Engineer: A tryptophan in a strand, with valines nearby, marks this site on the DUF4160 domain-containing protein from a Flavobacteriales bacterium.

The target is MAPKAIKPDVEGYAFYFWSEEGAEPPHVHVNKGDGHAKWWLLPEPVEVYSYGFKKQERKRIYELINTHHGTIIKAWNSHFKRQ

The starting antibody Fv is VH: DVQLQESGPSLVKPSQTLSLTCSVTGDTSRFIFWSWIRKFPGNRLEYMGYVFYHGITYYNPSLKSRISITRDTSKNQYYLDLNSVTTEDTATYYCANLQNFYWGQGTLVTVSA VL: DIVLTQSPATLSVTPGNSVSLSCRASQSIEYILHWYQQKSHESPRLLIKYTDTKVSGIPSRFRGRGRGTRFRLSINSVETEDFGMYFCQQGQSASYTFGGGTKLEIK

In silico complex, binder last:
């Protein structure tokens, strides 16, 4: 099971980490129902891909990532970067 | 719509730097990644890396420090520099945006003495 | 890196017959698997994105399926224009990777 970046899920959206340490910059995966998305976090949140989410859902995901930005980055660093 | 076009030399000598330009036309407001991919003889594809719209880069570790991808936003162009080439770098080079599935036409670069 | 293994490397088929091409990932990529067709001297042509979503203009004889680590591209009643190379590509990791390809050729 992929570790959660935010606990509990927010508005049914699961925010979790999938990639391993390495070349990819800090990012988060998002899932709700059949929808899947990936967002890079730095220097600002940007959508890498979105599948199965409607336009309004993509907008809401963006808002939630901005609201929880610091928390997600802290969780990323705690999980992937022990330094 | 959106068009990507590679340009640069078709023949490069070993130990030199291979330098290619990708010229982009059309509405790129949705593009955040500018990528280079190459296809070797024998039809193997290799993702080389990208430059992110804020200047942050990713490079395939197999290319180590030989690769540089840079961008000139005022010209709507981005560039590949591959240092210290050998005959094993002979390939068709593509510029691409894989986020939106756009590919250039490709340019064959032969590395030969 | 996420390794994509395509099989078979070469698939010989008589037009009118159906084929299935395999792509396996070394770790789960959920649904983030894309299929391309590439003919000689052309750029890769996107056929199917996100496992099973056909790109506009792609004939109905092409169908994608799979999840996780196992994916297939089916071509029902192969036509002469379908011969060429087929590649899978994962987009789950931004360290993008391609499969080794399957060459579809006339028997």
């Amino acid at each position: 099971m992929a570790p959660k970046a935010i606990k509990p899920d927010v508005e049914g959206y699961a925010f979790y980490f999938w990639s391993e340490e390495g070349a990819e910059p800090p990012h988060v995966h998002v899932n709700k129902g059949d929808g899947h998305a990936k967002w890079w976090l730095l220097p600002e949140p940007v959508e890498v891909y979105s599948y199965g989410f409607k336009k309004q859902e993509r907008k809401r995901i963006y808002e939630l990532i901005n609201t929880h930005h610091g928390t997600i980055i802290k969780a990323w660093n705690s999980h992937f970067k022990r330094q | 719509d959106v068009q990507l076009q590679e340009s640069g030399p078709s023949l490069v000598k070993p130990s030199q730097t291979l330098s290619l330009t990708c010229s982009v036309t059309g509405d790129t407001s949705r593009f955040i990644f500018w990528s280079w991919i190459r296809k070797f003889p024998g039809n193997r594809l290799e993702y080389m890396g990208y430059v992110f719209y804020h200047g942050i880069t990713y490079y395939n570790p197999s290319l180590k420090s030989r690769i540089s991808i840079t961008r000139d936003t005022s010209k709507n162009q981005y560039y590949l520099d591959l240092n210290s080439v050998t005959t094993e770098d002979t390939a068709t080079y593509y510029c691409a945006n894989l986020q939106n599935f756009y590919w250039g036409q490709g340019t064959l670069v032969t590395v030969s003495a | 890196d996420i390794v994509l293994t395509q099989s078979p490397a070469t698939l010989s088929v008589t037009p009118g017959n159906s084929v299935s091409l395999s792509c396996r990932a070394s770790q789960s990529i959920e649904y983030i698997l894309h299929w391309y067709q590439q003919k000689s001297h052309e750029s890769p042509r996107l056929l199917i994105k996100y496992t099973d979503t056909k790109v506009s203009g792609i004939p109905s004889r092409f169908r994608g399926r799979g999840r996780g680590t196992r994916f297939r591209l089916s071509i029902n009643s192969v036509e002469t224009e379908d011969f060429g190379m087929y590649f899978c590509q994962q987009g789950q990791s931004a360290s993008y990777t391609f499969g080794g390809g399957t060459k579809l050729e006339i028997k």

Numbering is sequential along each chain; H: and L: mark the heavy and light chains, and target residues have no prefix. How does the Fv sit?

Analyst: Every structure and outcome here is a model's prediction, untested by experiment. H:F33, H:Y50 and H:F52 gather around that tryptophan, W40, while the light chain spans W18, E24, H36, K38, Y49 and Y51. Each design builds on the incumbent, the best so far, and is compared with it.

Engineer: What happens with H:Y50->D and L:E30->D?

Analyst: The calculation strongly disfavors them. Originally H:Y50 in CDR-H2 rests on W40, and L:E30 in CDR-L1 hydrogen-bonds to Y16 and touches W18 and H36. Aspartate offers less reach and no ring, but no reliable pose emerges to test that explanation.

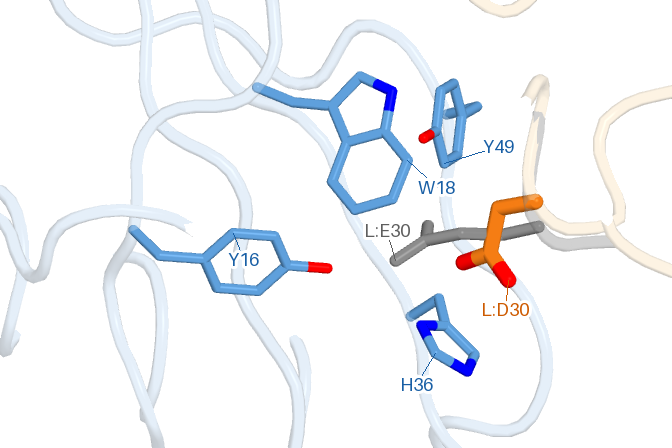
L:E30->D is overlaid on the earlier pose near Y16, W18 and H36, with the old side chain gray, the new orange and target residues blue. Dashes in these pictures mark polar contacts in a single prediction; some don't hold up in repeat predictions, and the text doesn't count them.

Engineer: And L:Y50->V with L:S93->W?

Analyst: The predicted effect is strongly negative, and the pose is uncertain. Valine may not replace the CDR-L2 ring lying against Y51, or tryptophan may crowd the CDR-L3 spot where serine grazes E24 and K38.

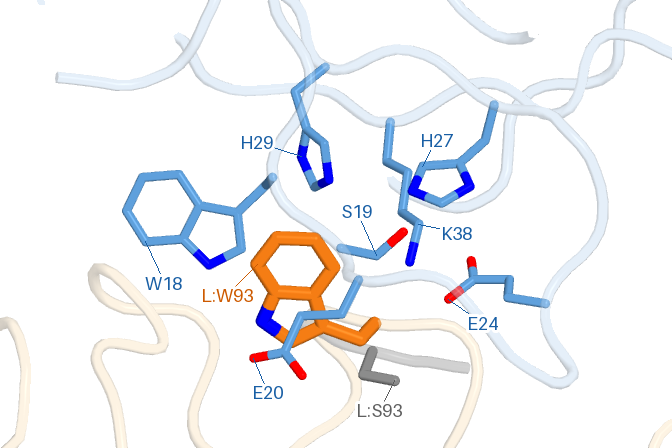
L:S93->W is overlaid on the earlier pose near W18, E24 and K38.

Engineer: What about L:E30->I, L:I32->V and L:A94->Q?

Analyst: This is expected to be a stronger binder, and becomes the incumbent. L:Q94 in CDR-L3 keeps alanine's backbone hydrogen bond to E24, reaches W40 and V48, and hydrogen-bonds to K38. L:I30 retains W18 but gives up Y16 and H36, while L:V32 stays against Y49. Glutamine's reach plausibly helps, though no substitution is isolated.

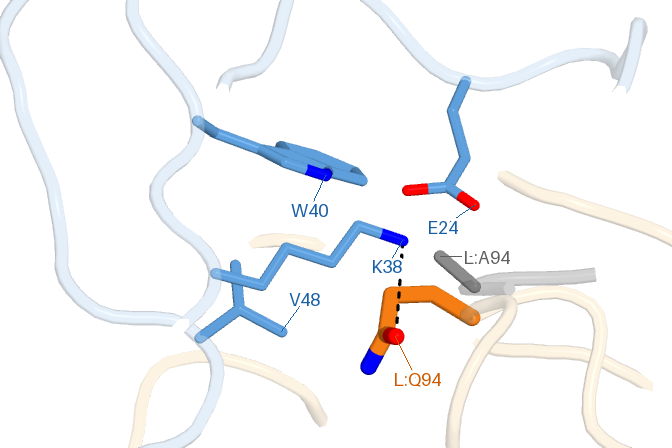
L:A94->Q is shown with E24, K38, W40 and V48.

Engineer: How do L:G91->F and L:Q94->Y fare?

Analyst: They are heavily disfavored by the calculation. L:F91 presses against Y49, which glycine only brushes, but L:Y94 loses K38, W40 and V48, and L:Q92 loses its hydrogen bond to Y49. The added rings may overcrowd CDR-L3.

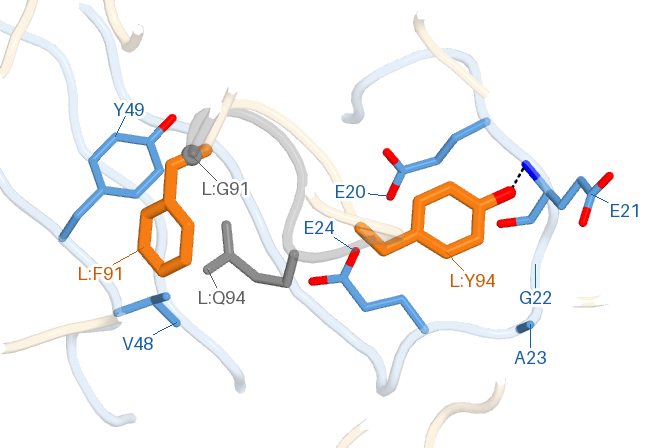
L:G91->F and L:Q94->Y appear near E24, V48 and Y49, with the old binder overlaid on the new pose.

Engineer: And H:H54->N with L:Q94->I?

Analyst: A weaker binder is expected. Asparagine in CDR-H2 loses histidine's contact with P43. L:I94 keeps E24 and W40 but misses V48 and cannot hydrogen-bond to K38 through its side chain. H:F33 and H:F52 also lose packing, suggesting a wider loosening.

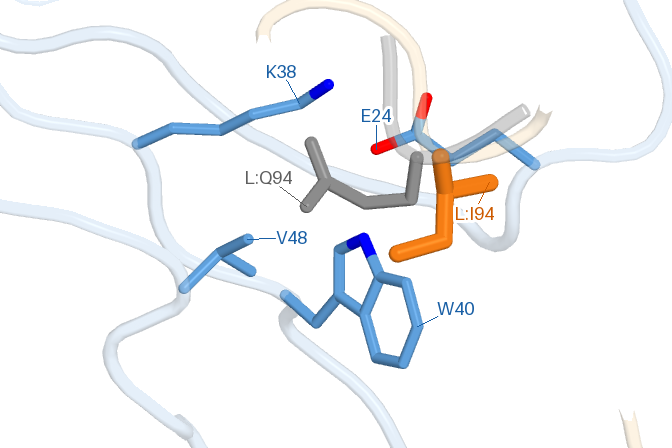
L:Q94->I is shown with E24, K38, W40 and V48.

Engineer: What comes of H:F52->N and L:G91->R?

Analyst: The predicted effect is sharply negative, with no dependable pose. Asparagine removes a ring covering W40 and V46, and arginine brings bulk and charge where glycine sits near Y49. Either could be responsible.

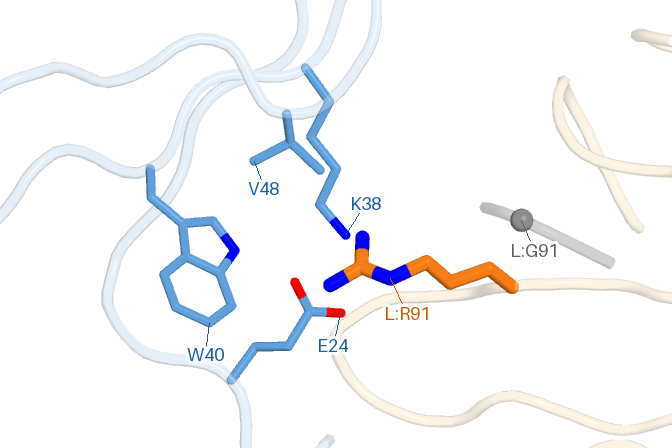
L:G91->R is overlaid on the earlier pose near E24, K38, W40 and V48.

Engineer: Take H:F33->Y with L:S28->Y.

Analyst: That is expected to be a much weaker binder, and the model cannot place it confidently. H:F33 in CDR-H1 contacts W40 and V48, a nonpolar setting that may not suit a hydroxyl. Tyrosine could also be too large where L:S28 in CDR-L1 meets W18.

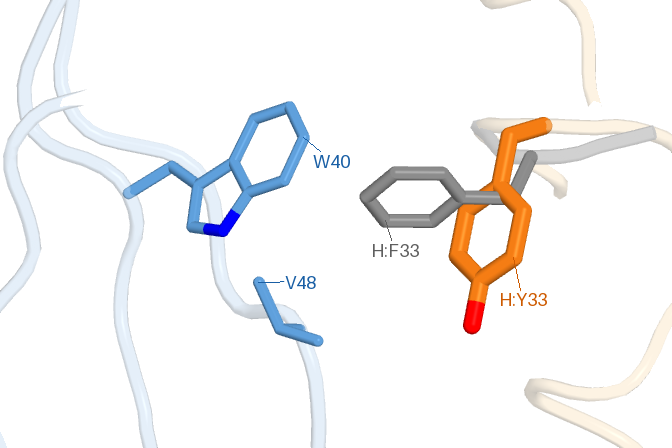
H:F33->Y is overlaid on the earlier pose beside W40 and V48.

Engineer: And H:F33->L with L:Q92->M?

Analyst: The calculation strongly favors this design, making it the incumbent. Leucine keeps W40 and releases V48. L:M92 in CDR-L3 trades glutamine's hydrogen bond to Y49 for packing against W18, H29 and H36, preserving the backbone bond to K38. Flexible, nonpolar methionine plausibly suits those rings, although leucine may share the credit.

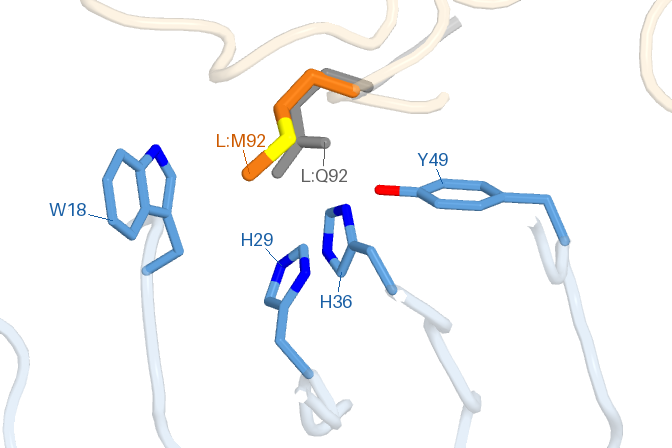
L:Q92->M is shown with W18, H29, H36 and Y49.

Engineer: What about H:Q99->K and L:M92->F?

Analyst: A far weaker binder is predicted. In CDR-H3, H:Q99 hydrogen-bonds to the V48 backbone; lysine instead forms a salt bridge with E44 and reaches N66 and H69. L:F92 has no lasting target contact. Such different partners suggest the Fv has shifted.

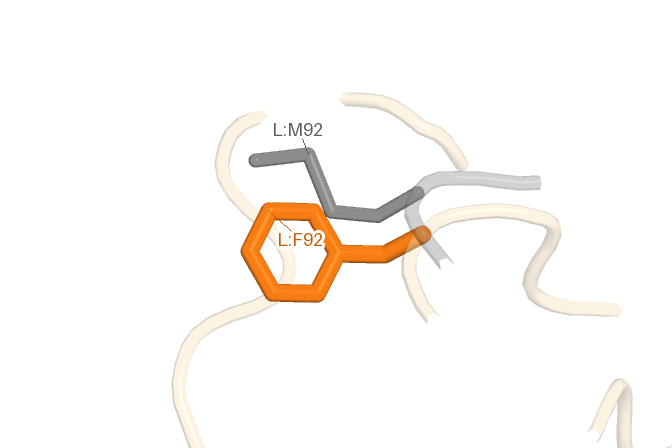
L:M92->F appears with the old binder overlaid on the new pose and no target residue close enough to draw.

Engineer: How about L:S28->E and L:Q94->M?

Analyst: Their predicted effect is strongly negative. L:E28 engages W18 more closely than serine does, and L:M94 keeps W40 and V48 while adding Y49. However, methionine meets E24 without glutamine's side-chain hydrogen bond, and H:F52 leaves V46. These changes do not clearly explain so large a drop.

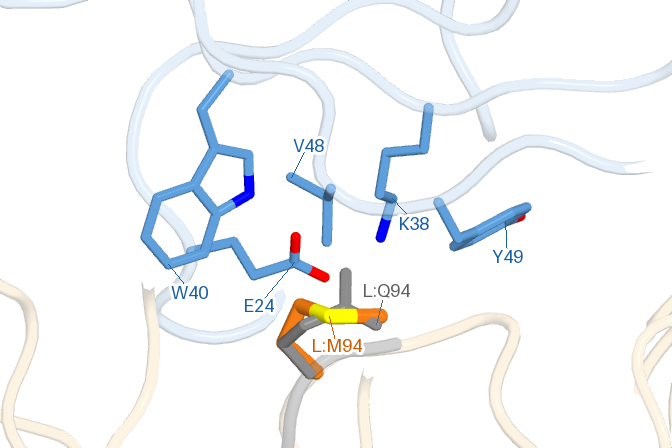
L:Q94->M is shown with E24, K38, W40, V48 and Y49.

Engineer: And L:Y31->K with L:T51->A?

Analyst: The calculation favors the pair, which is carried forward. L:Y31 in CDR-L1 hydrogen-bonds to the backbone of D34 and H36 and lies against H36 and Y51; lysine keeps only Y51, adding a backbone hydrogen bond there. L:I30 and framework residue L:R67 now reach H36, and L:Y50 gains Y49. Position L:51 in CDR-L2 has no steady contact either way, so the benefit may come from neighbors resettling.

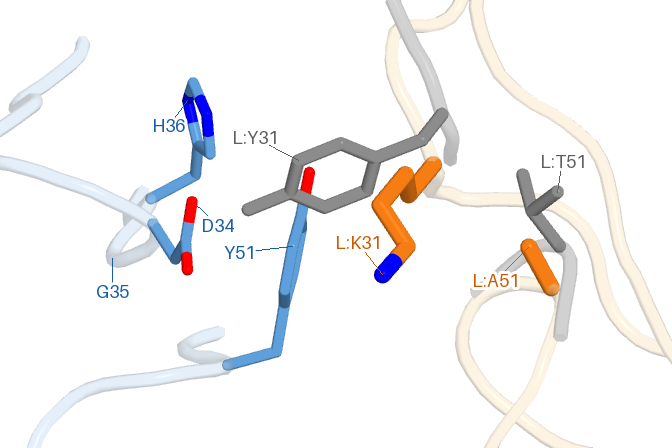
L:Y31->K and L:T51->A are shown with D34, H36 and Y51.

Engineer: What do L:S28->V and L:I30->S do?

Analyst: The predicted effect is about neutral, so the incumbent stays. Valine touches W18 as serine does. L:S30 loses W18 and scarcely meets H36, but L:M92 regains H36, perhaps compensating.

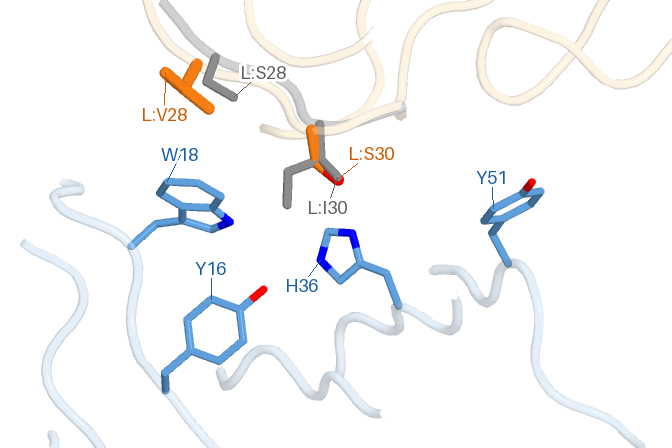
L:S28->V and L:I30->S are shown with W18, H36 and Y51.

Engineer: And H:F52->Y with H:Y53->A?

Analyst: The calculation neither favors nor disfavors them, and they are not kept. H:Y52 holds W40, exchanges V46 for P43 and hydrogen-bonds to the L42 backbone. Alanine touches P43 but loses H:Y53's hydrogen bond to E44 and packing on V46. Gains and losses may cancel.

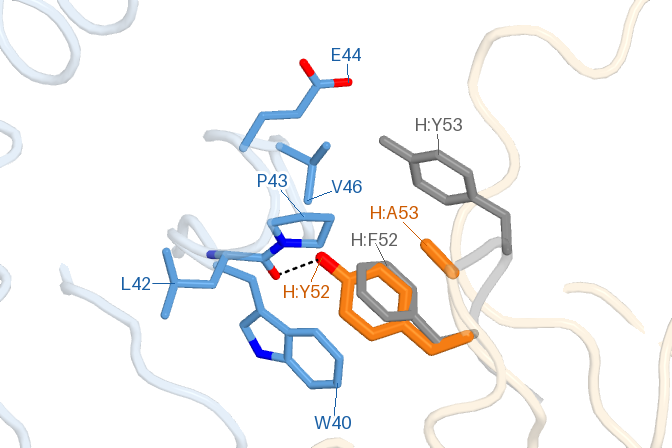
H:F52->Y and H:Y53->A are shown with W40, L42, P43, E44 and V46.

Engineer: What about H:Y53->R and L:S95->A?

Analyst: Predicted binding is essentially unchanged, as is the incumbent. Arginine turns the E44 hydrogen bond into a salt bridge but leaves V46, apparently an even trade. Either residue at L:95 in CDR-L3 only skims E24.

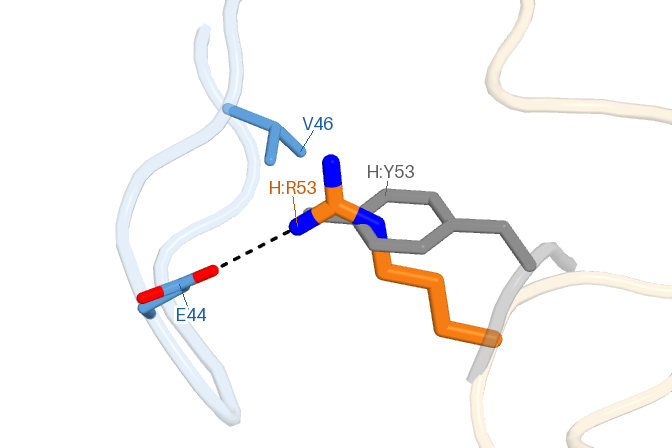
H:Y53->R is shown with E44 and V46.

Engineer: And L:K31->R with L:M92->T?

Analyst: This design is strongly disfavored by the calculation. Arginine meets Y51 just as lysine does. Threonine keeps the backbone bond to K38 but loses W18 and H29, while L:Q94 leaves W40 and V48. The shorter side chain at L:92 is the likelier cause.

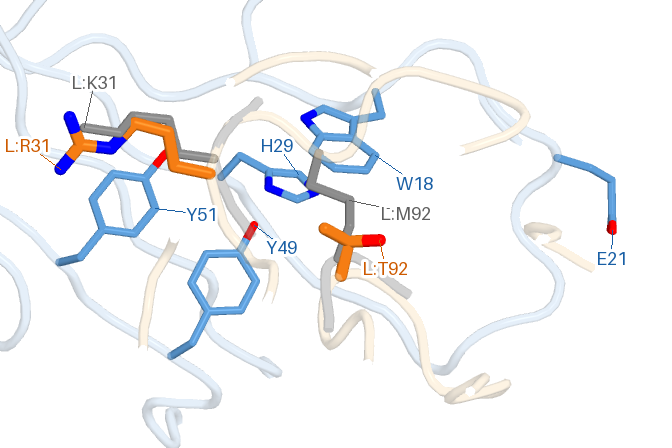
L:K31->R and L:M92->T are shown with W18, H29, Y49 and Y51.

Engineer: How do L:S93->T and L:Q94->T compare?

Analyst: They have little predicted effect and are not adopted. L:T93 loses serine's hydrogen bond to E24. L:T94 gives up K38 and V48 but retains W40 and the backbone bond to E24, so glutamine's full reach seems dispensable here.

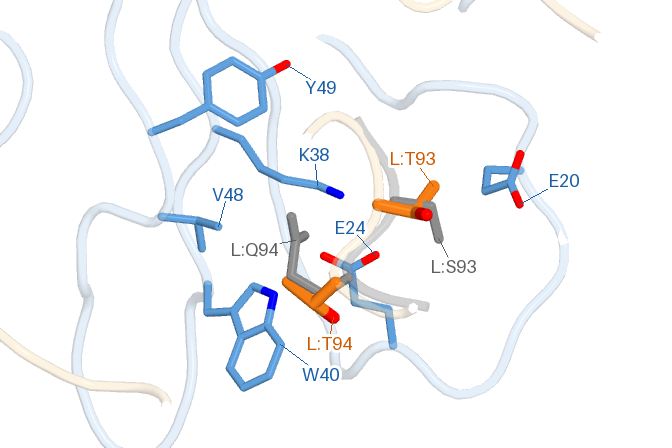
L:S93->T and L:Q94->T are shown with E24, K38, W40 and V48.

Engineer: Which design is best overall?

Analyst: The one combining H:F33->L, L:E30->I, L:Y31->K, L:I32->V, L:T51->A, L:Q92->M and L:A94->Q. It is expected to be a much stronger binder than the start, with a confidently modelled interface.

Its sequence is VH: DVQLQESGPSLVKPSQTLSLTCSVTGDTSRFILWSWIRKFPGNRLEYMGYVFYHGITYYNPSLKSRISITRDTSKNQYYLDLNSVTTEDTATYYCANLQNFYWGQGTLVTVSA VL: DIVLTQSPATLSVTPGNSVSLSCRASQSIIKVLHWYQQKSHESPRLLIKYADTKVSGIPSRFRGRGRGTRFRLSINSVETEDFGMYFCQQGMSQSYTFGGGTKLEIK

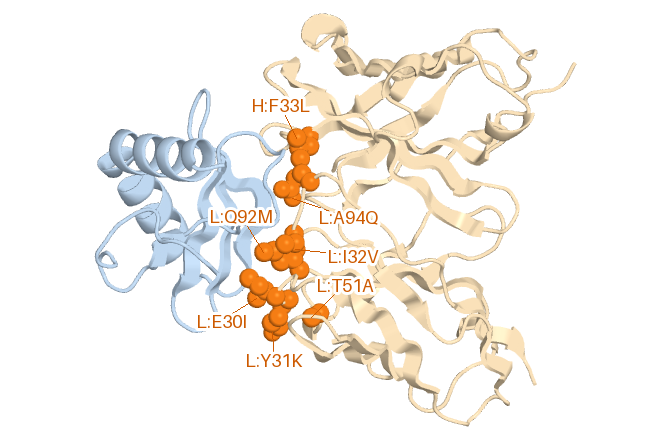
The final complex shows the target in pale blue, the binder in pale orange and the substituted side chains as orange spheres.

Engineer: What does this target want from a binder?

Analyst: The predictions favor nonpolar cover for W40, from leucine at H:33 and aromatic rings at H:50 and H:52. They favor methionine at L:92 against W18 and H29, and polar glutamine or threonine at L:94, with CDR-L3 backbone bonds to K38 and E24. L:K31, L:V32 and L:Y50 cover Y49 and Y51. Positions L:30, H:53 and L:95 appear more tolerant.

Since substitutions come in groups, the warnings are tentative. The predictions argue against bulk at L:91 or L:93, phenylalanine or threonine at L:92, larger hydrophobic or aromatic residues at L:94, and small polar replacements for the rings around W40.